Scientist: The target is a VapC toxin family PIN domain ribonuclease from Actinomycetota: MESKKIILDTSAILTYFEGEEGKKTVEEFLIESASHEIELFIPFSAAIEFYYINFNSQGEETANQRFAMLMSLPVEVLKSIDEPYMIQAGRLKASYPISFADALIAAYVYLENASLVHKDPEYLTLENEINLITLPLKNKLT

The starting nanobody, numbered sequentially along its chain, is: QVQLVESGGGLVQVGGSLRLSCVVSGSYFEGGRIGWYRQAPGKRREMVADIIPLGLLVYAGSVKGRFTISRDNAKKTSYLQMNNVKPEDTGVYYCRLKVGGYYWGQGTQVTVSS

Modelled complex:
């Protein structure tokens, strides 16, 4: 039986680290991955975003510590930027009203035939291209 | 220069209890991932229990409710409390630390006898 493939975007990763609403869903995927029941991935670009978000909010020392924690999670980092990936990321960016960063993530979801765990409603424009698992939105303090 | 040393293994009767310890020397990342694996003769090494960064605990279905993983960061030590042991729990128990890469201990033998 083929193993289920799940990709966490940056907001899903932050949901776990910050303890935001929806963390239980992310915890369940982490448990399933650690038990070898699913394949759980993060795109390289989500790791980059995670780092600078933590750097900006909490400084370099905290960003380094949290990045080491991220790399210790039961996840695999998707790093390949081959010609099929470039074409799909470009196609998705050209075809849908999404950011370049979102296109980089969505291309992996498409190519891996995975489900994307996210909080960004803009990914709904891709619902006919990729499978989406939307986490509850957190009200941000203003 | 990370080293892991397991201890506490030995002979235990069916239904009994045993506590394994794993002391980490060298660099130890408090928020890192530490877990216990086991290998029975002729079988593959399997996860028993794992502590995921930020304290999420994971157990193999076969040990859930009987084993408890914990750690004491001040002592750089992980513990595996084994209760109500069964013959199928026999094997070599290894601790593993993931900090950038994987580090394994030498293993400690647990033998469950009737």
């Amino acid at each position: 039986m083929e193993s289920k493939k799940i990709i966490l975007d940056t907001s899903a990763i932050l949901t776990y680290f910050e303890g935001e609403e929806g963390k239980k869903t992310v915890e369940e995927f982490l448990i399933e991955s650690a038990s070898h029941e699913i394949e759980l991935f993060i795109p390289f670009s989500a790791a980059i975003e995670f780092y600078y978000i933590n750097f900006n909010s909490q400084g370099e020392e905290t960003a380094n510590q949290r990045f080491a924690m991220l790399m210790s999670l039961p996840v695999e980092v998707l790093k390949s930027i081959d010609e099929p990936y470039m074409i799909q990321a470009g196609r998705l960016k050209a075809s849908y009203p999404i950011s370049f960063a979102d296109a980089l993530i969505a291309a992996y979801v498409y190519l891996e035939n995975a489900s994307l765990v996210h909080k960004d409603p803009e990914y709904l424009t891709l619902e006919n291209e990729i499978n989406l698992i939307t986490l509850p939105l957190k009200n941000k303090l203003t | 220069q990370v080293q892991l040393v397991e201890s506490g293994g030995g002979l235990v009767q069916v239904g009994g209890s045993l506590r394994l310890s794993c002391v980490v020397s060298g660099s130890y990342f408090e928020g890192g991932r530490i877990g216990w694996y086991r290998q029975a003769p002729g079988k593959r090494r399997e996860m028993v229990a794992d502590i995921i960064p930020l304290g999420l605990l994971v157990y193999a279905g076969s040990v859930k409710g009987r084993f408890t993983i914990s750690r004491d960061n001040a002592k750089k030590t992980s513990y595996l409390q084994m209760n109500n042991v069964k013959p199928e729990d026999t094997g070599v128990y290894y601790c593993r630390l993931k900090v950038g890469g994987y580090y394994w201990g030498q293993g400690t033998q647990v033998t469950v006898s009737s």

Colleague: All structures and binding effects here are computed rather than measured, and may be mistaken.

Scientist: What happens to binding when the binder carries Leu54Ile?

Colleague: It probably deteriorates sharply, so the starting design remains the incumbent. In CDR2, leucine rests against the target's Tyr16 and Phe17. Isoleucine keeps both and adds a backbone hydrogen bond to Tyr16, so the contacts don't explain the loss. Branching nearer the backbone may fit poorly here.

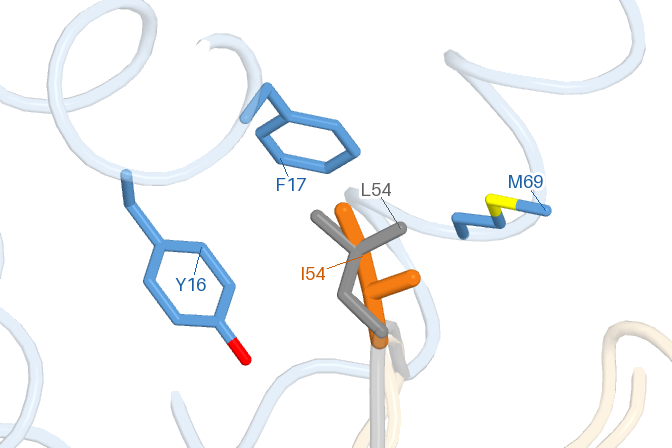
Leu54Ile near the target's Tyr16, Phe17 and Met69, with the old side chain gray, the new one orange and target residues blue. These views use one predicted model apiece and draw its polar contacts as dashes; the text counts only contacts that most of the models share.

Scientist: How does Gly31Val affect the thermodynamic favourability of binding?

Colleague: It is predicted to go up, making this the incumbent. The CDR1 glycine only grazes the target's Met69. Valine packs against Gln65, Ala68 and Met69, and its backbone hydrogen-bonds to Ser72. A small hydrophobic side chain plausibly fills space that glycine leaves empty.

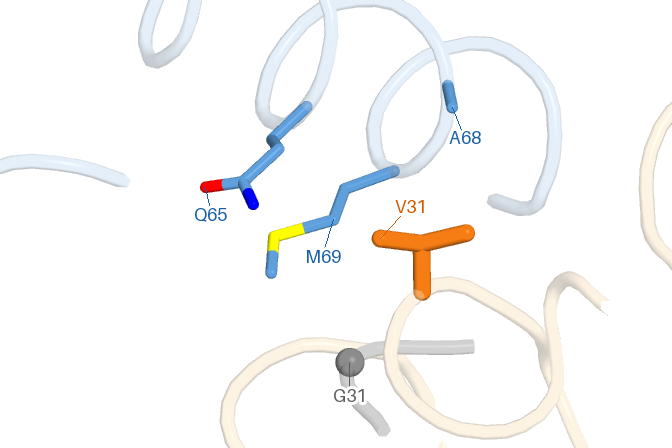
Gly31Val beside the target's Gln65, Ala68 and Met69.

Scientist: Is a variant with Val31Met, Ile52Val and Leu54Ser expected to keep, gain or lose binding?

Colleague: It is likely to lose a great deal, so the incumbent stays. No reliable pose emerges. The original residues touch the target's Met69, Pro74 and Phe17, among others, and reshaping several hydrophobic contacts together may be too disruptive.

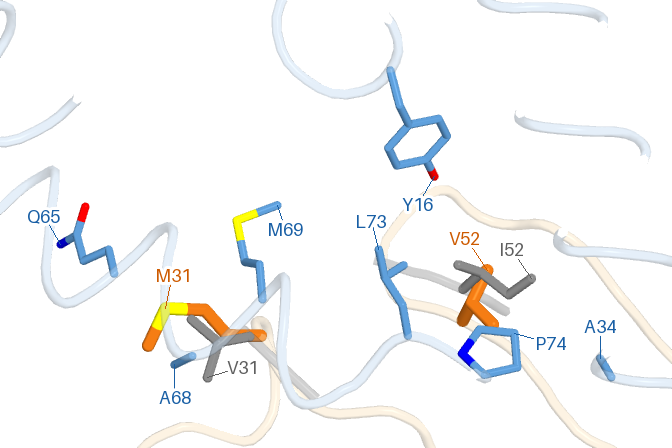
Val31Met and Ile52Val, with target residues including Met69 and Pro74.

Scientist: Assume Arg33Thr is introduced. Is binding predicted to drop?

Colleague: No, it is predicted to stay level, and the incumbent is unchanged. Threonine gives up this CDR1 arginine's packing against the target's Ser72 and Pro74 but still hydrogen-bonds to the Ser72 backbone. The binder's Lys98 also gains a bond to the target's Leu73 backbone. Arginine's length and charge seem dispensable.

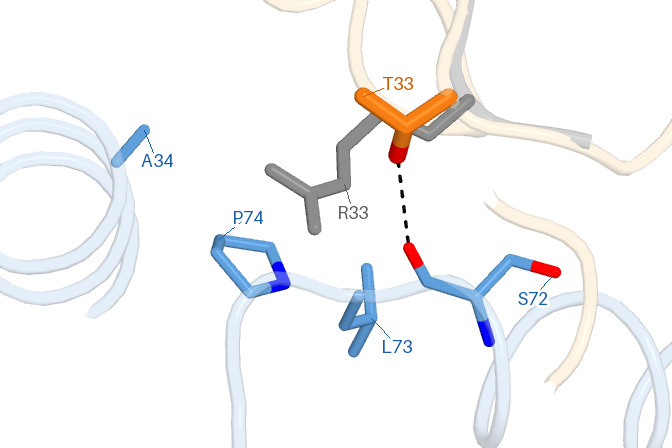
Arg33Thr near the target's Ser72, Leu73 and Pro74.

Scientist: What do Val31Thr, Arg33Phe and Asp50Tyr together do to binding?

Colleague: It probably weakens greatly, and they are discarded. Thr31 loses valine's contacts with the target's Ala68 and Ser72, while Phe33 cannot make arginine's side-chain hydrogen bond to the Ser72 backbone. Tyr50, in CDR2, gains packing and a hydrogen bond at the target's Ala34, apparently without compensating.

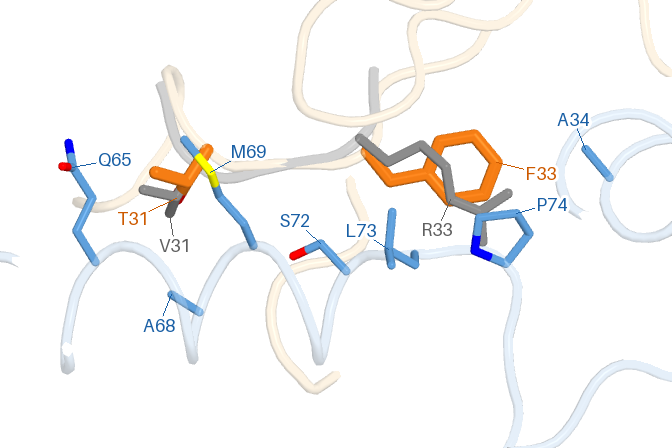
Val31Thr and Arg33Phe, with target residues including Ala68, Met69 and Ser72.

Scientist: How does the favourability of binding respond to Leu56Ile?

Colleague: It is predicted to go down, so leucine stays. This CDR2 residue lies against Glu27, Leu30 and Ile31 on a target helix. Isoleucine trades the Leu30 contact for one with Tyr16. The two are equally large, which suggests that shape matters.

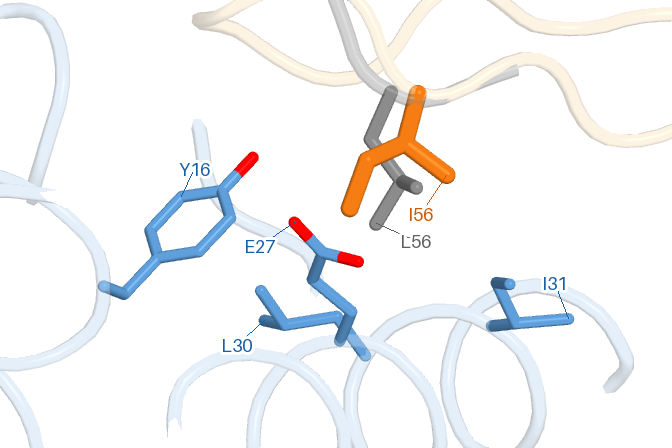
Leu56Ile among the target's Tyr16, Glu27, Leu30 and Ile31.

Scientist: Should Gly32Ala, Arg33Thr and Gly100Tyr together keep, gain or lose binding?

Colleague: They are likely to gain it, and this variant becomes the incumbent. In CDR3, Gly100 has no stable contact, whereas tyrosine lies against the target's Phe67, Ala68 and Met71. Ala32, like glycine, only brushes the target's Ser72, and Thr33 keeps the hydrogen bond there. The new hydrophobic contact is a plausible cause, though this variant doesn't isolate it.

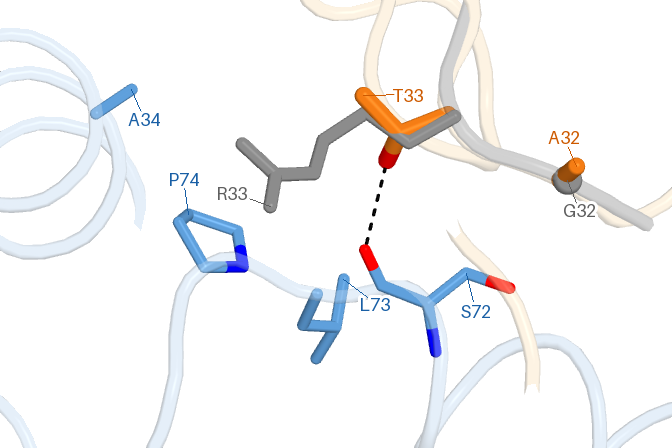
Arg33Thr and Gly32Ala near the target's Ser72, Leu73 and Pro74.

Scientist: Suppose we add Tyr28Leu, Ile52Leu, Gly55Asp and Lys98Arg. Does predicted binding drop?

Colleague: No, it is predicted to rise, and all four carry forward in the new incumbent. The contacts don't show why. Binder positions 28 and 55 have no persistent contact before or after, and Leu52 still meets the target's Pro74. Arg98 in CDR3, like lysine, engages the target's Ser72 and hydrogen-bonds to the backbone of Leu73 and Val75.

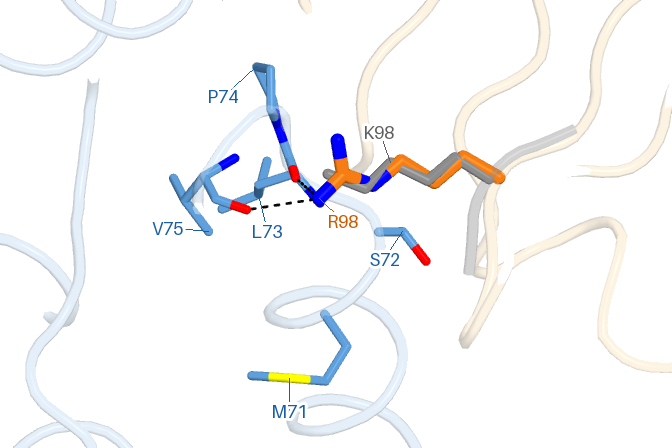
Lys98Arg beside the target's Ser72, Leu73 and Val75.

Scientist: What happens with Pro53Tyr, Leu54Met and Arg98Asn?

Colleague: Binding probably falls steeply, so the incumbent holds. Tyr53 picks up the target's Phe17 but loses proline's packing against Ser72 and Leu73. Met54 keeps only Tyr16, and the shorter Asn98 bonds to Ser72 without reaching Leu73 or Val75. Any of these losses could contribute.

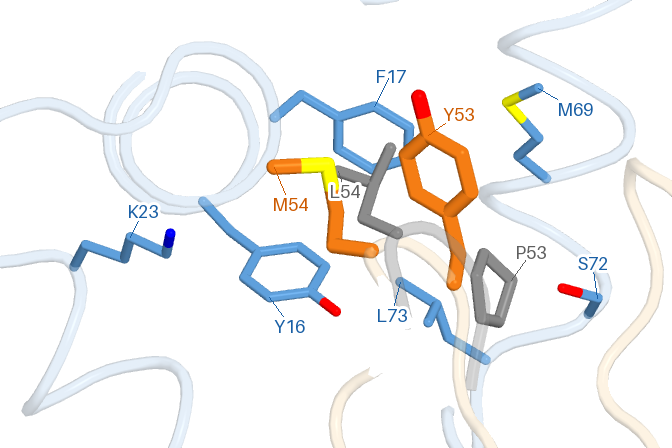
Pro53Tyr and Leu54Met, with target residues including Tyr16, Phe17 and Met69.

Scientist: How is favourability affected by Leu52Arg, Leu54Ile, Val58Ala and Tyr100His?

Colleague: It is predicted to go far down, and none is kept. There is no trustworthy pose to inspect. All four original residues meet hydrophobic target surface, including CDR2's Val58 against the target's Ile31 and Ala34. Leu54Ile is already unfavourable alone, so the others' share is unknown.

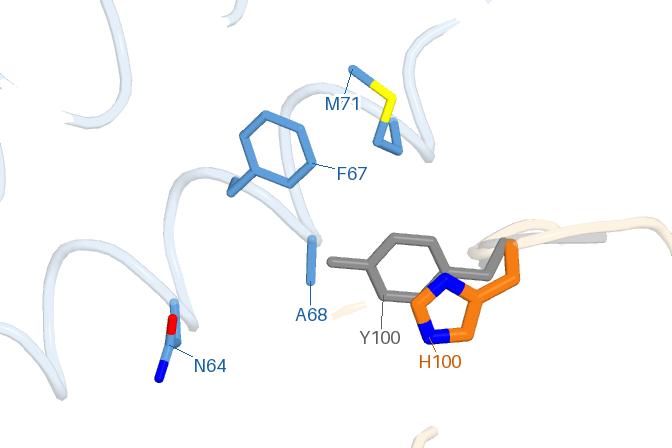
Tyr100His, laid onto the earlier design's pose, near the target's Phe67, Ala68 and Met71.

Scientist: Is the Thr33Ser variant expected to keep, gain or lose binding?

Colleague: It is likely to keep it, and the incumbent retains threonine. Both hydroxyl-bearing residues hydrogen-bond to the target's Ser72 backbone, so threonine's extra methyl group appears to add little.

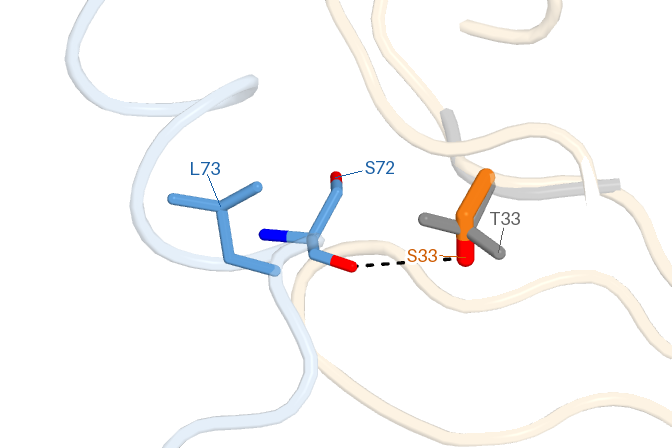
Thr33Ser beside the target's Ser72 and Leu73.

Scientist: With Tyr100Asp, is binding predicted to drop?

Colleague: Yes, a drop is predicted, so tyrosine stays. The ring covers the target's Phe67, Ala68 and Met71, while aspartate finds no lasting contact. A short, charged side chain presumably suits this nonpolar patch poorly. This single substitution supports a real role for Tyr100 in the modelled interface.

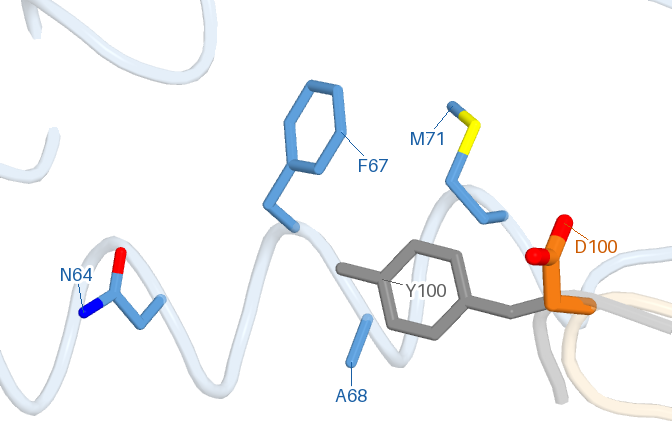
Tyr100Asp near the target's Phe67, Ala68 and Met71.

Scientist: What becomes of binding with Pro53Arg, Leu54Gly, Arg98Thr and Val99Ser?

Colleague: It probably deteriorates badly, leaving the incumbent in place. Arg53 brings a positive charge close to the target's Arg66, which may repel it. Gly54 gives up leucine's packing against Tyr16 and Phe17, and Thr98 loses arginine's hydrogen bonds. Ser99, like valine, only skims the target. The blame can't be apportioned.

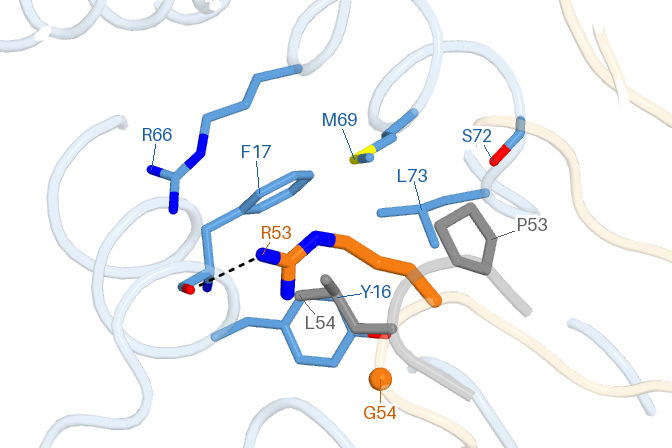
Pro53Arg and Leu54Gly, with target residues including Tyr16, Phe17 and Arg66.

Scientist: What does Tyr100Phe do to favourability?

Colleague: It is predicted to be essentially unaffected, and the incumbent keeps tyrosine. Phenylalanine covers the same target residues, Phe67, Ala68 and Met71, suggesting that the ring matters and the hydroxyl is optional.

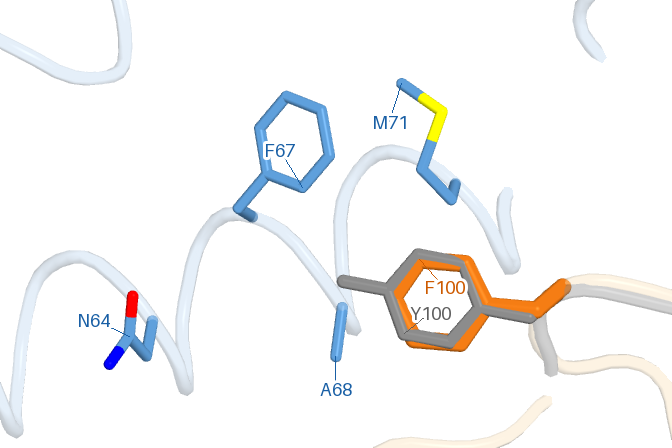
Tyr100Phe beside the target's Phe67, Ala68 and Met71.

Scientist: Would Thr33Met, Asp50Phe and Arg98Ile keep, gain or lose binding?

Colleague: They are likely to lose much of it, and are set aside. Met33 and Ile98 forfeit the hydrogen bonds to the target's Ser72, Leu73 and Val75. Phe50 gains packing against Ala34, but the binder's Tyr100 slips off the target's Phe67. Nonpolar side chains may leave that stretch of target backbone without polar partners.

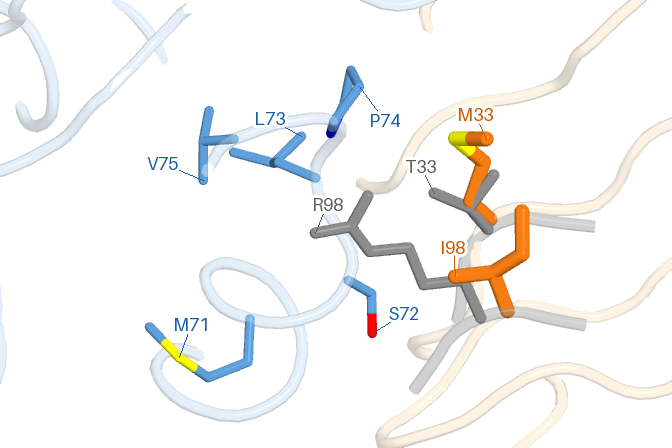
Arg98Ile and Thr33Met near the target's Ser72, Leu73 and Val75.

Scientist: Assume Arg98His is introduced. Is a drop in binding predicted?

Colleague: No, binding is predicted to hold steady, and arginine stays in the incumbent. Histidine keeps the contacts with the target's Ser72 and hydrogen-bonds to the backbone of Met71 and Ser72 instead of Leu73 and Val75. One set of backbone partners can apparently stand in for another.

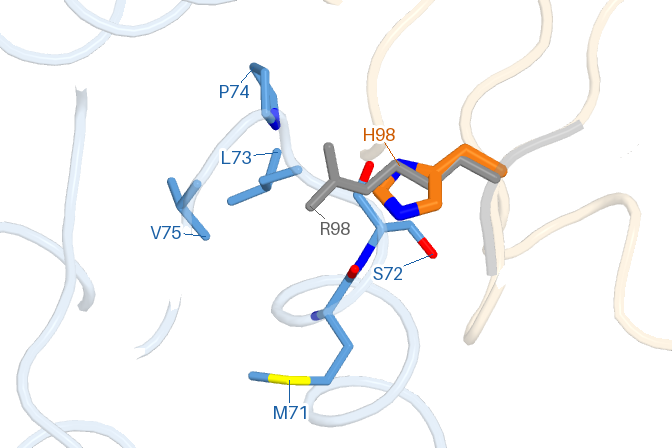
Arg98His alongside the target's Met71, Ser72, Leu73 and Val75.

Scientist: What happens when the binder carries Asp50Arg, Leu56Met, Val58Ser and Val99Asn?

Colleague: Binding probably suffers greatly, so the incumbent stands. No dependable pose is found. Asp50 and Val99 hardly meet the target, whereas Leu56 and Val58 cover its helix around Ile31. Disturbing that pair is a possible cause, but it isn't tested separately.

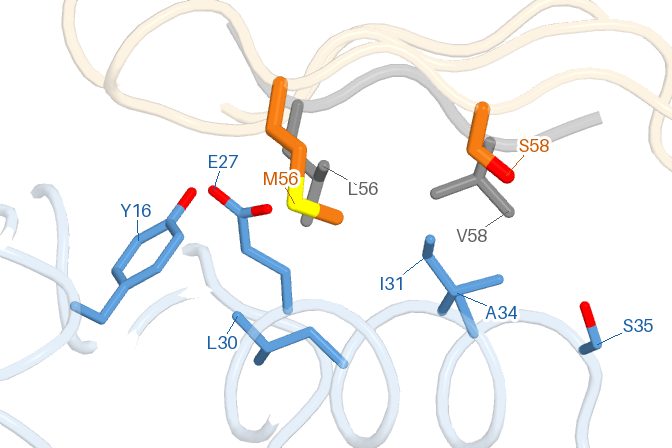
Leu56Met and Val58Ser, with target residues including Leu30, Ile31 and Ala34.

Scientist: Which design comes out best overall?

Colleague: The one carrying Tyr28Leu, Gly31Val, Gly32Ala, Arg33Thr, Ile52Leu, Gly55Asp, Lys98Arg and Gly100Tyr. It is predicted to bind far better than the start, with a confidently modelled interface: QVQLVESGGGLVQVGGSLRLSCVVSGSLFEVATIGWYRQAPGKRREMVADILPLDLLVYAGSVKGRFTISRDNAKKTSYLQMNNVKPEDTGVYYCRLRVYGYYWGQGTQVTVSS

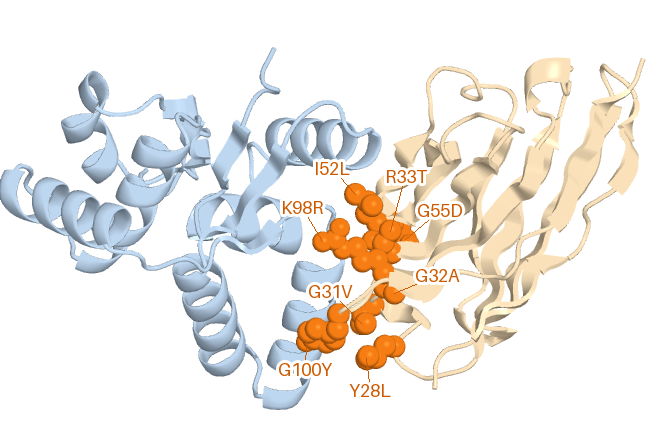
The final complex, with the target pale blue, the binder pale orange and side chains that differ from the start as orange spheres.

Scientist: So what does this target want from a binder?

Colleague: The predictions favour well-fitted hydrophobic side chains on its helices. That means valine at binder position 31 against the target's Ala68 and Met69, and tyrosine or phenylalanine at 100 over Phe67, Ala68 and Met71. In CDR2, they favour leucine at 54 against the target's Tyr16 and Phe17, and at 56 against Leu30 and Ile31. The binder's Leu52, Pro53 and Val58 complete that surface, though none is varied alone.

They also favour hydrogen-bond donors facing the target's backbone from Met71 to Val75: threonine, serine or arginine at binder position 33, and arginine, histidine or probably lysine at 98.

They disfavour isoleucine at 54 or 56, and aspartate at 100. On the weaker evidence of combined substitutions, they also argue against nonpolar residues at 33 and 98, and against a positive charge at 53, close to the target's Arg66.